# Nanobody mutants against dephospho-CoA kinase

The target is dephospho-CoA kinase from the Parcubacteria group.

Target sequence: MIVGITGTLGAGKGTVAEYLTKKHSFIYLSVRNFIAGEILKRGLAVNRDTMTQVANDLRAIHGPNYLVEELLKQAKLHPKNNIVIESIRSVGEERYLKSQDTALWAVDADINTRYKRIVGRASETDAVSFEKFRADEEREMKSDDPNKQNLRAVIDMADVVFTNNGTREELFAEVEEALKKLEK

Starting nanobody sequence: QVQLVESGGGLVQAGGSLRLSCAASGRTVNSYTMGWFRRAPGKEREFVATIRRGSTTTFYTDSVKGRFTISRDHAKNTVSLQMNSLRPEDTAVYYCAAARLRILPPGSDWYDYWGQGTRVTVSA

In silico complex, binder last:
Amino acid sequence: MIVGITGTLGAGKGTVAEYLTKKHSFIYLSVRNFIAGEILKRGLAVNRDTMTQVANDLRAIHGPNYLVEELLKQAKLHPKNNIVIESIRSVGEERYLKSQDTALWAVDADINTRYKRIVGRASETDAVSFEKFRADEEREMKSDDPNKQNLRAVIDMADVVFTNNGTREELFAEVEEALKKLEK
Amino acid sequence: QVQLVESGGGLVQAGGSLRLSCAASGRTVNSYTMGWFRRAPGKEREFVATIRRGSTTTFYTDSVKGRFTISRDHAKNTVSLQMNSLRPEDTAVYYCAAARLRILPPGSDWYDYWGQGTRVTVSA
Repeated sequence: MIVGITGTLGAGKGTVAEYLTKKHSFIYLSVRNFIAGEILKRGLAVNRDTMTQVANDLRAIHGPNYLVEELLKQAKLHPKNNIVIESIRSVGEERYLKSQDTALWAVDADINTRYKRIVGRASETDAVSFEKFRADEEREMKSDDPNKQNLRAVIDMADVVFTNNGTREELFAEVEEALKKLEK
Repeated sequence: QVQLVESGGGLVQAGGSLRLSCAASGRTVNSYTMGWFRRAPGKEREFVATIRRGSTTTFYTDSVKGRFTISRDHAKNTVSLQMNSLRPEDTAVYYCAAARLRILPPGSDWYDYWGQGTRVTVSA
């Protein structure tokens, strides 16, 4: 099976993807790794500027869903494996995945819980304030353009939402329940 | 754990309206993704509408969009299906269902608890 993963910052989508990889032998595919591969093919260094430039270039040349289309082609090379695709962030990308019979899972948590987790991991002297964190997230959550980031709309359309307000064990129990439902 | 009882079914003329209600006991409806399914004579049970646990996010099968509205009443611990502009094709036994996971859209296998159903007949 092929599952796309999305989620809010600090909610634990990477924790879920890692759990699937390690406990259930999922193959991990990411938009970030695909773009990094393309940057290296062009003879460029991988950094924030080249990530943005090359991603925008690829979408402009091939269409807004190109990166997800290519990851789905890579996933189909592994017909005997379960696949997790990370970094679904637009309504257009989500609609494309659903048109290809690909499940979308979201990981979310209360904003205060997510903020505490992000600040608790910060080792910098300039920790992000709650007000800045909320403002940055609100900007990412709102767009009427299906090709721009609209994380709230993507989560609302998800087939399953995992709410990670408690322990990792509680989160993984919900993931296991969803996997059992899919095996039917 | 949760017990579900549907009510509000009956006979109605085409173009009319009905409001189905699903009373929950044992647990609050806010603890579940709530859904309505229906089974027409000679057909398999099909999805009608859902409201996701812990949110106002709803989803409807295409044939009922704009005519049916699912809603939750926390105070009464009920989920309702307002059915407007009814058609003979809406004739079915309607089932309320509850799922532990926050799901959308649903296969019936994702729902853990089911009511006994209420009959809706729409005459031409």

Every structure and every effect on binding described here is computed rather than measured.

## Asp112Gly

Problem: The starting nanobody is the baseline. What does Asp112Gly do in its CDR3?

Solution: The change is predicted to diminish binding and is dropped. Asp112 forms a salt bridge with target Lys181 while sitting near the like-charged Glu177. The mutant has no reliable modelled position, but losing the bridge plausibly outweighs any relief from repulsion.

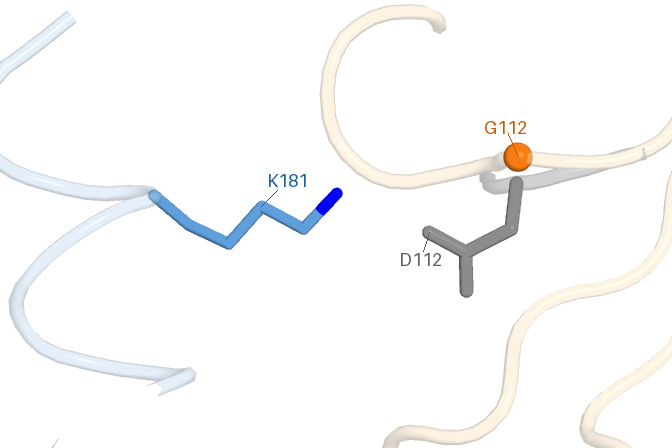
Asp112Gly overlaid on the baseline near target Lys181, with the old residue gray, the new orange and the target blue. These views use one predicted model apiece and draw its polar contacts as dashes; the text counts only contacts that most of the models share.

## Thr57Ile, Arg102Glu and Ser108Glu

Problem: How does Thr57Ile in CDR2 fare alongside Arg102Glu and Ser108Glu in CDR3?

Solution: The combination is computed to be unfavorable, so the baseline stays. Thr57 rests against target Asp156, while Ser108 has no steady partner. Arg102 pairs backbones with target Val161, packs against it and hydrogen-bonds to Thr163. The new contacts are uncertain, though added glutamates may suit this acidic region poorly.

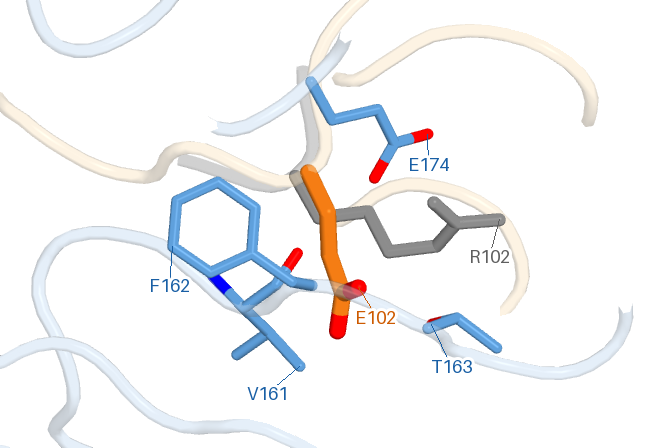
Arg102Glu overlaid on the baseline, with target Val161, Phe162, Thr163 and Glu174.

## Thr57Ile

Problem: What about Thr57Ile alone?

Solution: It is predicted to boost binding, and this mutant becomes the baseline. Ile57 still lies against target Asp156, and binder Arg52 shifts its packing from target Val161 to Asp156. The larger, nonpolar side chain may fit this helical spot more snugly.

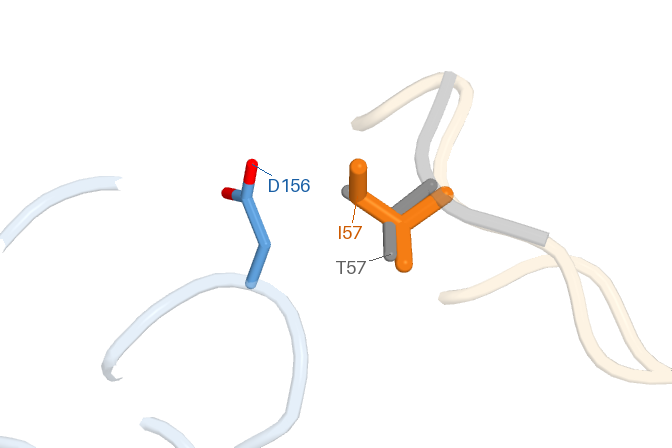
Thr57Ile beside target Asp156.

## Arg102Thr, Ile103Leu and Leu104Tyr

Problem: What follows from the adjacent CDR3 changes Arg102Thr, Ile103Leu and Leu104Tyr?

Solution: Predicted binding diminishes sharply, and none is kept. In the baseline, Arg102 holds the target strand, Ile103 grazes target Asp159 and Val160, and Leu104 touches target Met157 and bonds backbone to backbone with Asp159. The mutant cannot be placed reliably, perhaps because this pairing is disturbed.

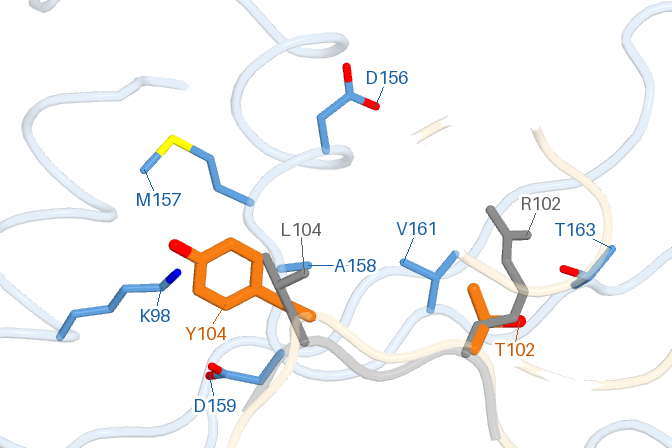
Leu104Tyr and Arg102Thr, with target residues including Met157, Asp159, Val161 and Thr163.

## Arg102Leu

Problem: How does the single CDR3 change Arg102Leu compare with the baseline?

Solution: It is computed to be strongly unfavorable and is discarded. Leucine could in principle keep the backbone bond to target Val161, yet no dependable complex emerges. Arginine's side chain therefore seems important, probably for its reach along Val161 and its ability to hydrogen-bond near Thr163.

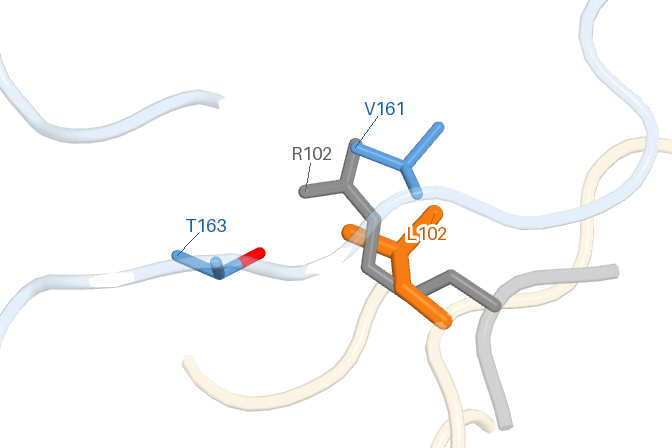
Arg102Leu beside target Val161 and Thr163.

## Arg52His, Arg53Glu and Arg102Tyr

Problem: What happens with Arg52His and Arg53Glu in CDR2, plus Arg102Tyr?

Solution: They are predicted to diminish binding greatly, and the baseline stands. Arg52 hydrogen-bonds to the backbone of target Ile155, Asp156 and Ala158 at a helix end, and Arg53 forms a salt bridge with target Glu174. The mutant's placement is unclear. Histidine may be too short, glutamate may repel Glu174, and tyrosine may upset the strand contacts.

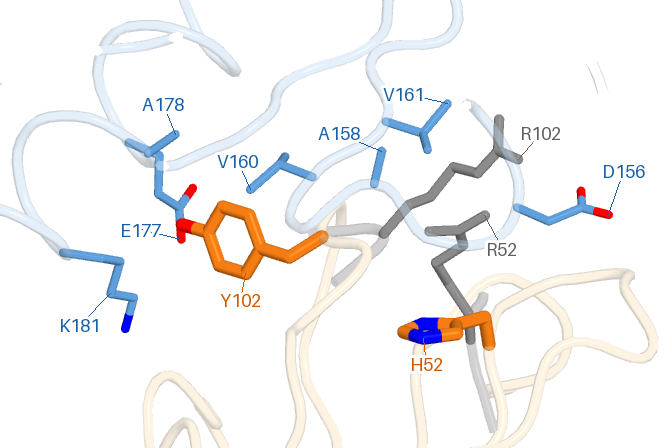
Arg102Tyr and Arg52His overlaid on the baseline, with target residues including Asp156, Ala158 and Val161.

## Trp110Ala

Problem: What is the effect of Trp110Ala in CDR3?

Solution: The computed effect is highly unfavorable, so tryptophan stays. Its rings pack between the target's strand, at Val160, and its helix, at Ala178, Lys181 and Leu182. Alanine gives no trustworthy arrangement and probably leaves this largely nonpolar patch unfilled.

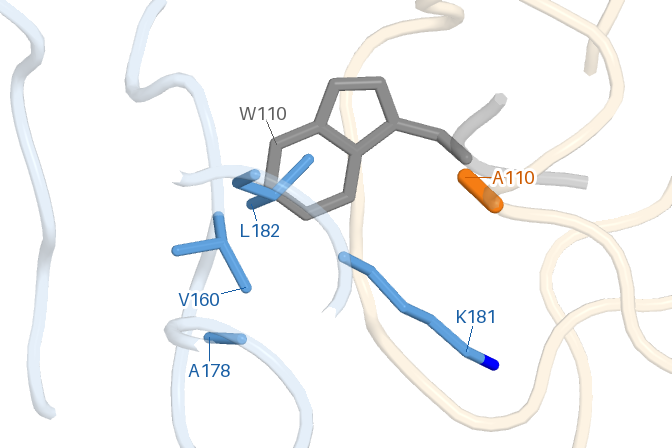
Trp110Ala with target Val160, Ala178, Lys181 and Leu182.

## Arg52Val, Arg102Leu and Leu104Asn

Problem: How does the binder respond to Arg52Val, Arg102Leu and Leu104Asn?

Solution: Binding is predicted to diminish steeply, and the mutant is set aside. The original residues bond to the target's helix end, strand and intervening loop, respectively; their replacements' contacts are unresolved. Arg102Leu alone is already very costly, so this says little about the other two.

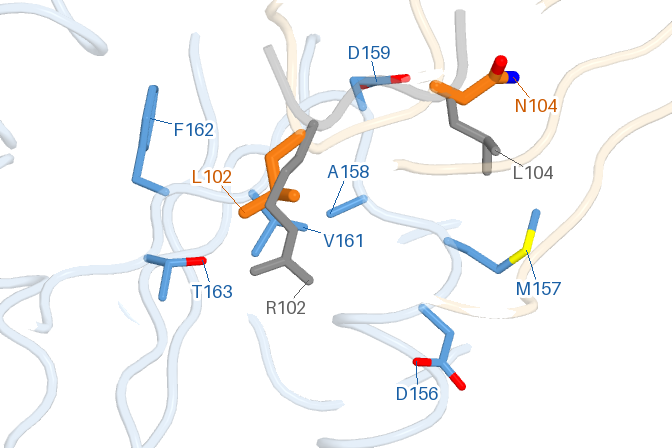
Arg102Leu and Leu104Asn overlaid on the baseline, with target residues including Asp159, Val161 and Thr163.

## Tyr32Leu, Pro105Val and Asp109Glu

Problem: What comes of Tyr32Leu in CDR1 with Pro105Val and Asp109Glu in CDR3?

Solution: Together they are predicted to boost binding greatly, and all three join the baseline. Position 32 has no steady target contact before or after. Val105 packs against target Asp159, as proline does. Glu109 only brushes target Lys181, where Asp109 makes a backbone hydrogen bond, and binder Leu104 loses contact with target Met157.

These contacts do not explain the gain. Replacing the rigid proline might let CDR3 settle better, but no single change can be credited.

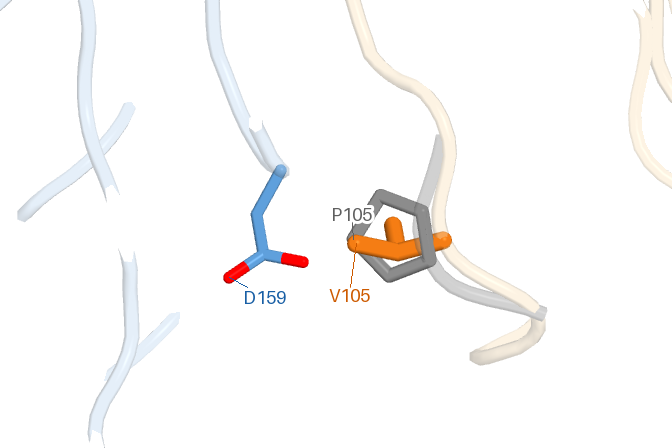
Pro105Val beside target Asp159.

## Arg52Gly, Leu101Val and Leu104Phe

Problem: Against this baseline, how do Arg52Gly, Leu101Val and Leu104Phe fare?

Solution: The set is computed to be very unfavorable and is dropped. With no reliable structure, the reasons are tentative. Glycine removes the side chain reaching the target's helix end. Valine shortens Leu101, which lies against target Glu174, Glu177 and Ala178, and phenylalanine adds bulk beside the backbone bond to target Asp159.

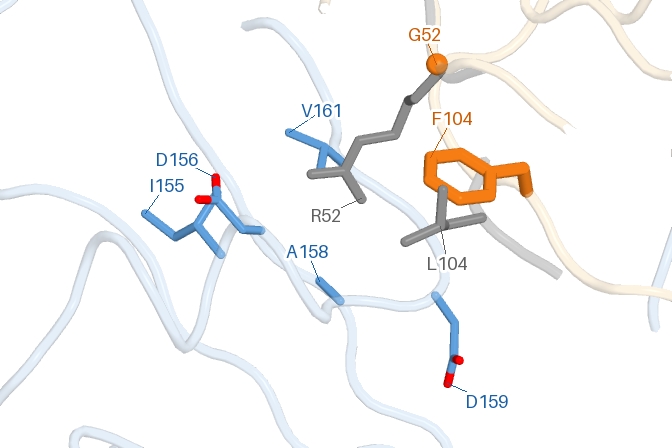
Arg52Gly and Leu104Phe overlaid on the baseline, with target Ile155, Asp156, Ala158, Asp159 and Val161.

## Leu104Asn

Problem: What does Leu104Asn do by itself?

Solution: It diminishes predicted binding, so leucine remains. Asn104 keeps the backbone hydrogen bond to target Asp159, leaving no lost contact to explain the result. A nonpolar side chain may support the loop's shape better.

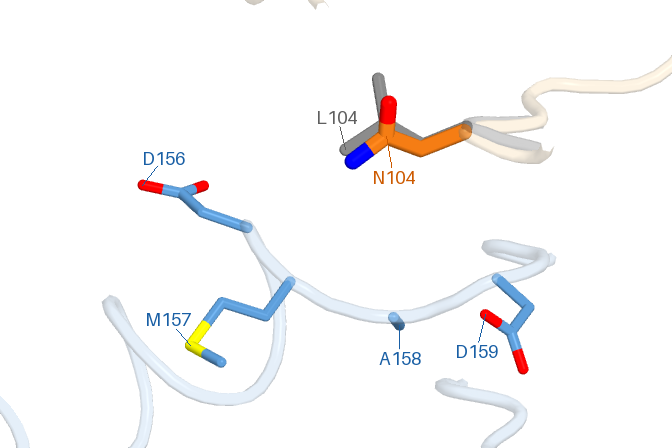
Leu104Asn with target Asp156, Met157, Ala158 and Asp159.

## Arg52Glu, Arg53Tyr and Ile103Met

Problem: What results from combining Arg52Glu, Arg53Tyr and Ile103Met?

Solution: The mutant is computed to be far less favorable than the baseline, which is retained. Its geometry is uncertain. Glutamate cannot donate Arg52's hydrogen bonds to the target backbone, tyrosine cannot form the salt bridge to target Glu174, and methionine may alter Ile103's packing against target Val160. Any of these could contribute.

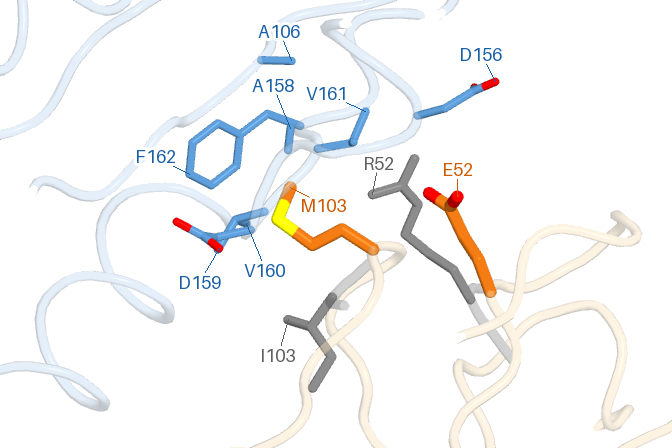
Arg52Glu and Ile103Met overlaid on the baseline, with target residues including Asp156, Ala158 and Val160.

## Arg53Tyr, Arg102Lys and Ile103Ala

Problem: How about Arg53Tyr with Arg102Lys and Ile103Ala?

Solution: These changes are predicted to diminish binding severely and are not kept. No convincing complex is modelled. Lysine preserves the charge beside target Val161 and Thr163, but the other changes may cost the contacts with target Glu174 and Val160. Whether lysine alone could serve remains open.

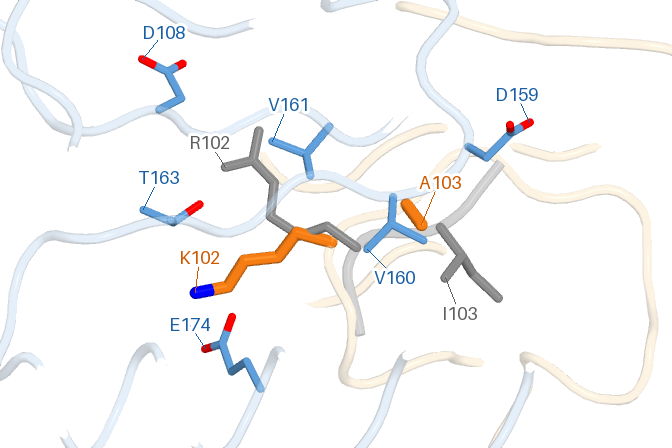
Arg102Lys and Ile103Ala, with target residues including Val160, Val161 and Thr163.

## Ser31Asp, Ile57Thr and Arg100Lys

Problem: What do Ser31Asp, Ile57Thr and Arg100Lys, one in each CDR, do together?

Solution: Predicted binding is about unchanged, and the baseline stays. Position 31 has no steady partner either way. Thr57 still touches target Asp156, although binder Arg52 stops packing there. Lys100 loses arginine's salt bridge to target Glu177 but also its proximity to the positive Lys181, which may compensate. The earlier advantage of Ile57 may be masked here or depend on context.

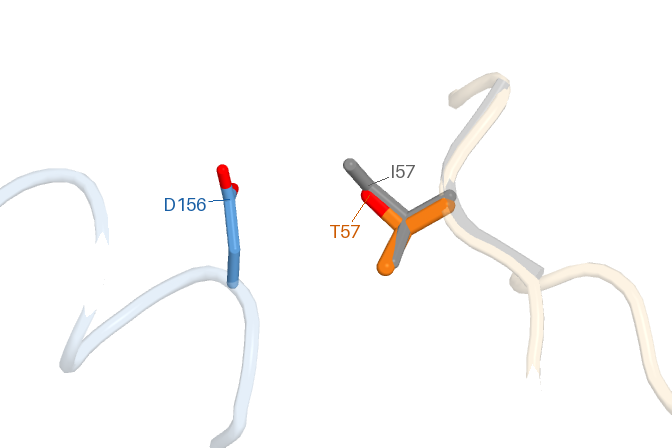
Ile57Thr beside target Asp156.

## Arg53His, Arg102Gln and Asp112Glu

Problem: Where do Arg53His, Arg102Gln and Asp112Glu leave the binder?

Solution: The computed result is strongly unfavorable, and the changes are discarded. In the baseline, Arg53 and Asp112 form salt bridges with target Glu174 and Lys181, while Arg102 engages the strand. The mutant's contacts cannot be assigned, but losing two arginines against an acidic surface is a plausible cause.

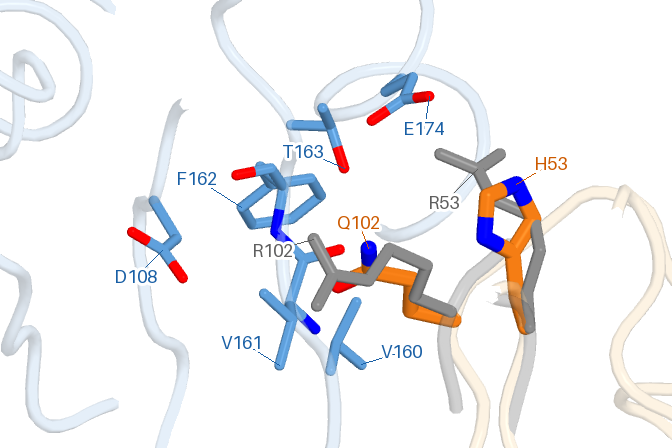
Arg102Gln and Arg53His overlaid on the baseline, with target residues including Val161, Thr163 and Glu174.

## Asn30Asp, Thr56Asp and Arg100Lys

Problem: What if Asn30Asp in CDR1 and Thr56Asp in CDR2 accompany Arg100Lys?

Solution: The combination is computed to be roughly neutral and is not adopted. Positions 30 and 56 lack steady target contacts before and after. Lys100 merely grazes target Glu177, again suggesting that Arg100's salt bridge brings little net benefit.

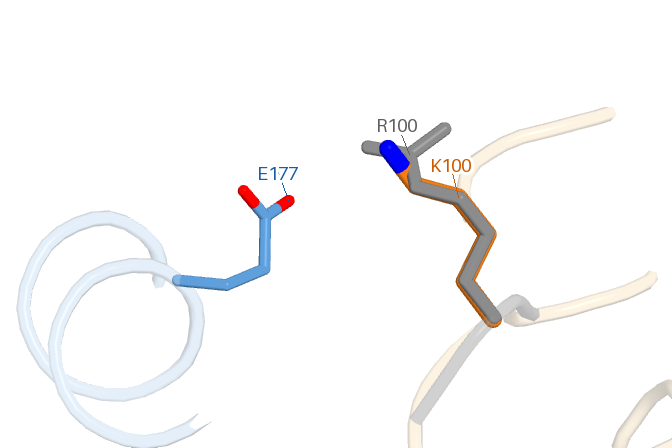
Arg100Lys beside target Glu177.

## What this target wants from a binder

The best design carries Tyr32Leu, Thr57Ile, Pro105Val and Asp109Glu, and is predicted to bind far better than the starting nanobody.

Final sequence: QVQLVESGGGLVQAGGSLRLSCAASGRTVNSLTMGWFRRAPGKEREFVATIRRGSTITFYTDSVKGRFTISRDHAKNTVSLQMNSLRPEDTAVYYCAAARLRILVPGSEWYDYWGQGTRVTVSA

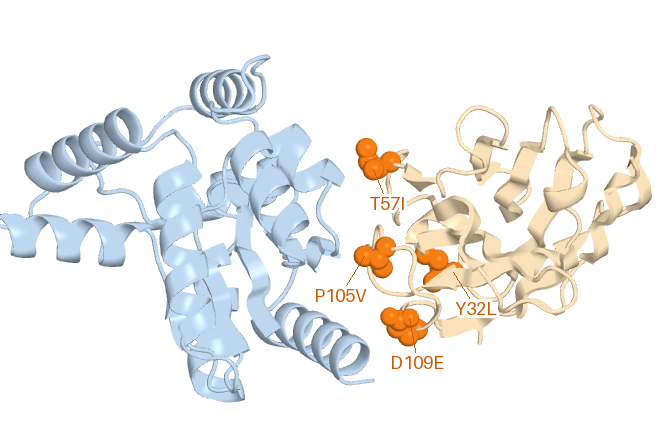
The final complex, with the target pale blue, the binder pale orange and side chains that differ from the start as orange spheres.

The predictions favor a CDR3 that pairs backbones with target Asp159 and Val161. Single changes support a long, hydrogen-bonding arginine at binder position 102, a nonpolar leucine at 104, a bulky tryptophan at 110 and an acidic aspartate at 112, facing target Lys181. Isoleucine is favored over threonine at 57 when changed alone, while Leu32, Val105 and Glu109 are supported only as a group.

The modelled interface also uses Arg52 at the target's helix end, Arg53 opposite target Glu174, and nonpolar packing by Leu101 and Ile103, although these are only varied in combinations. Binder positions 30, 31, 56 and 100 appear tolerant of the changes tried. The predictions argue against replacing the arginines at 52, 53 and especially 102, shrinking Trp110, putting asparagine at 104 or removing the side chain of Asp112.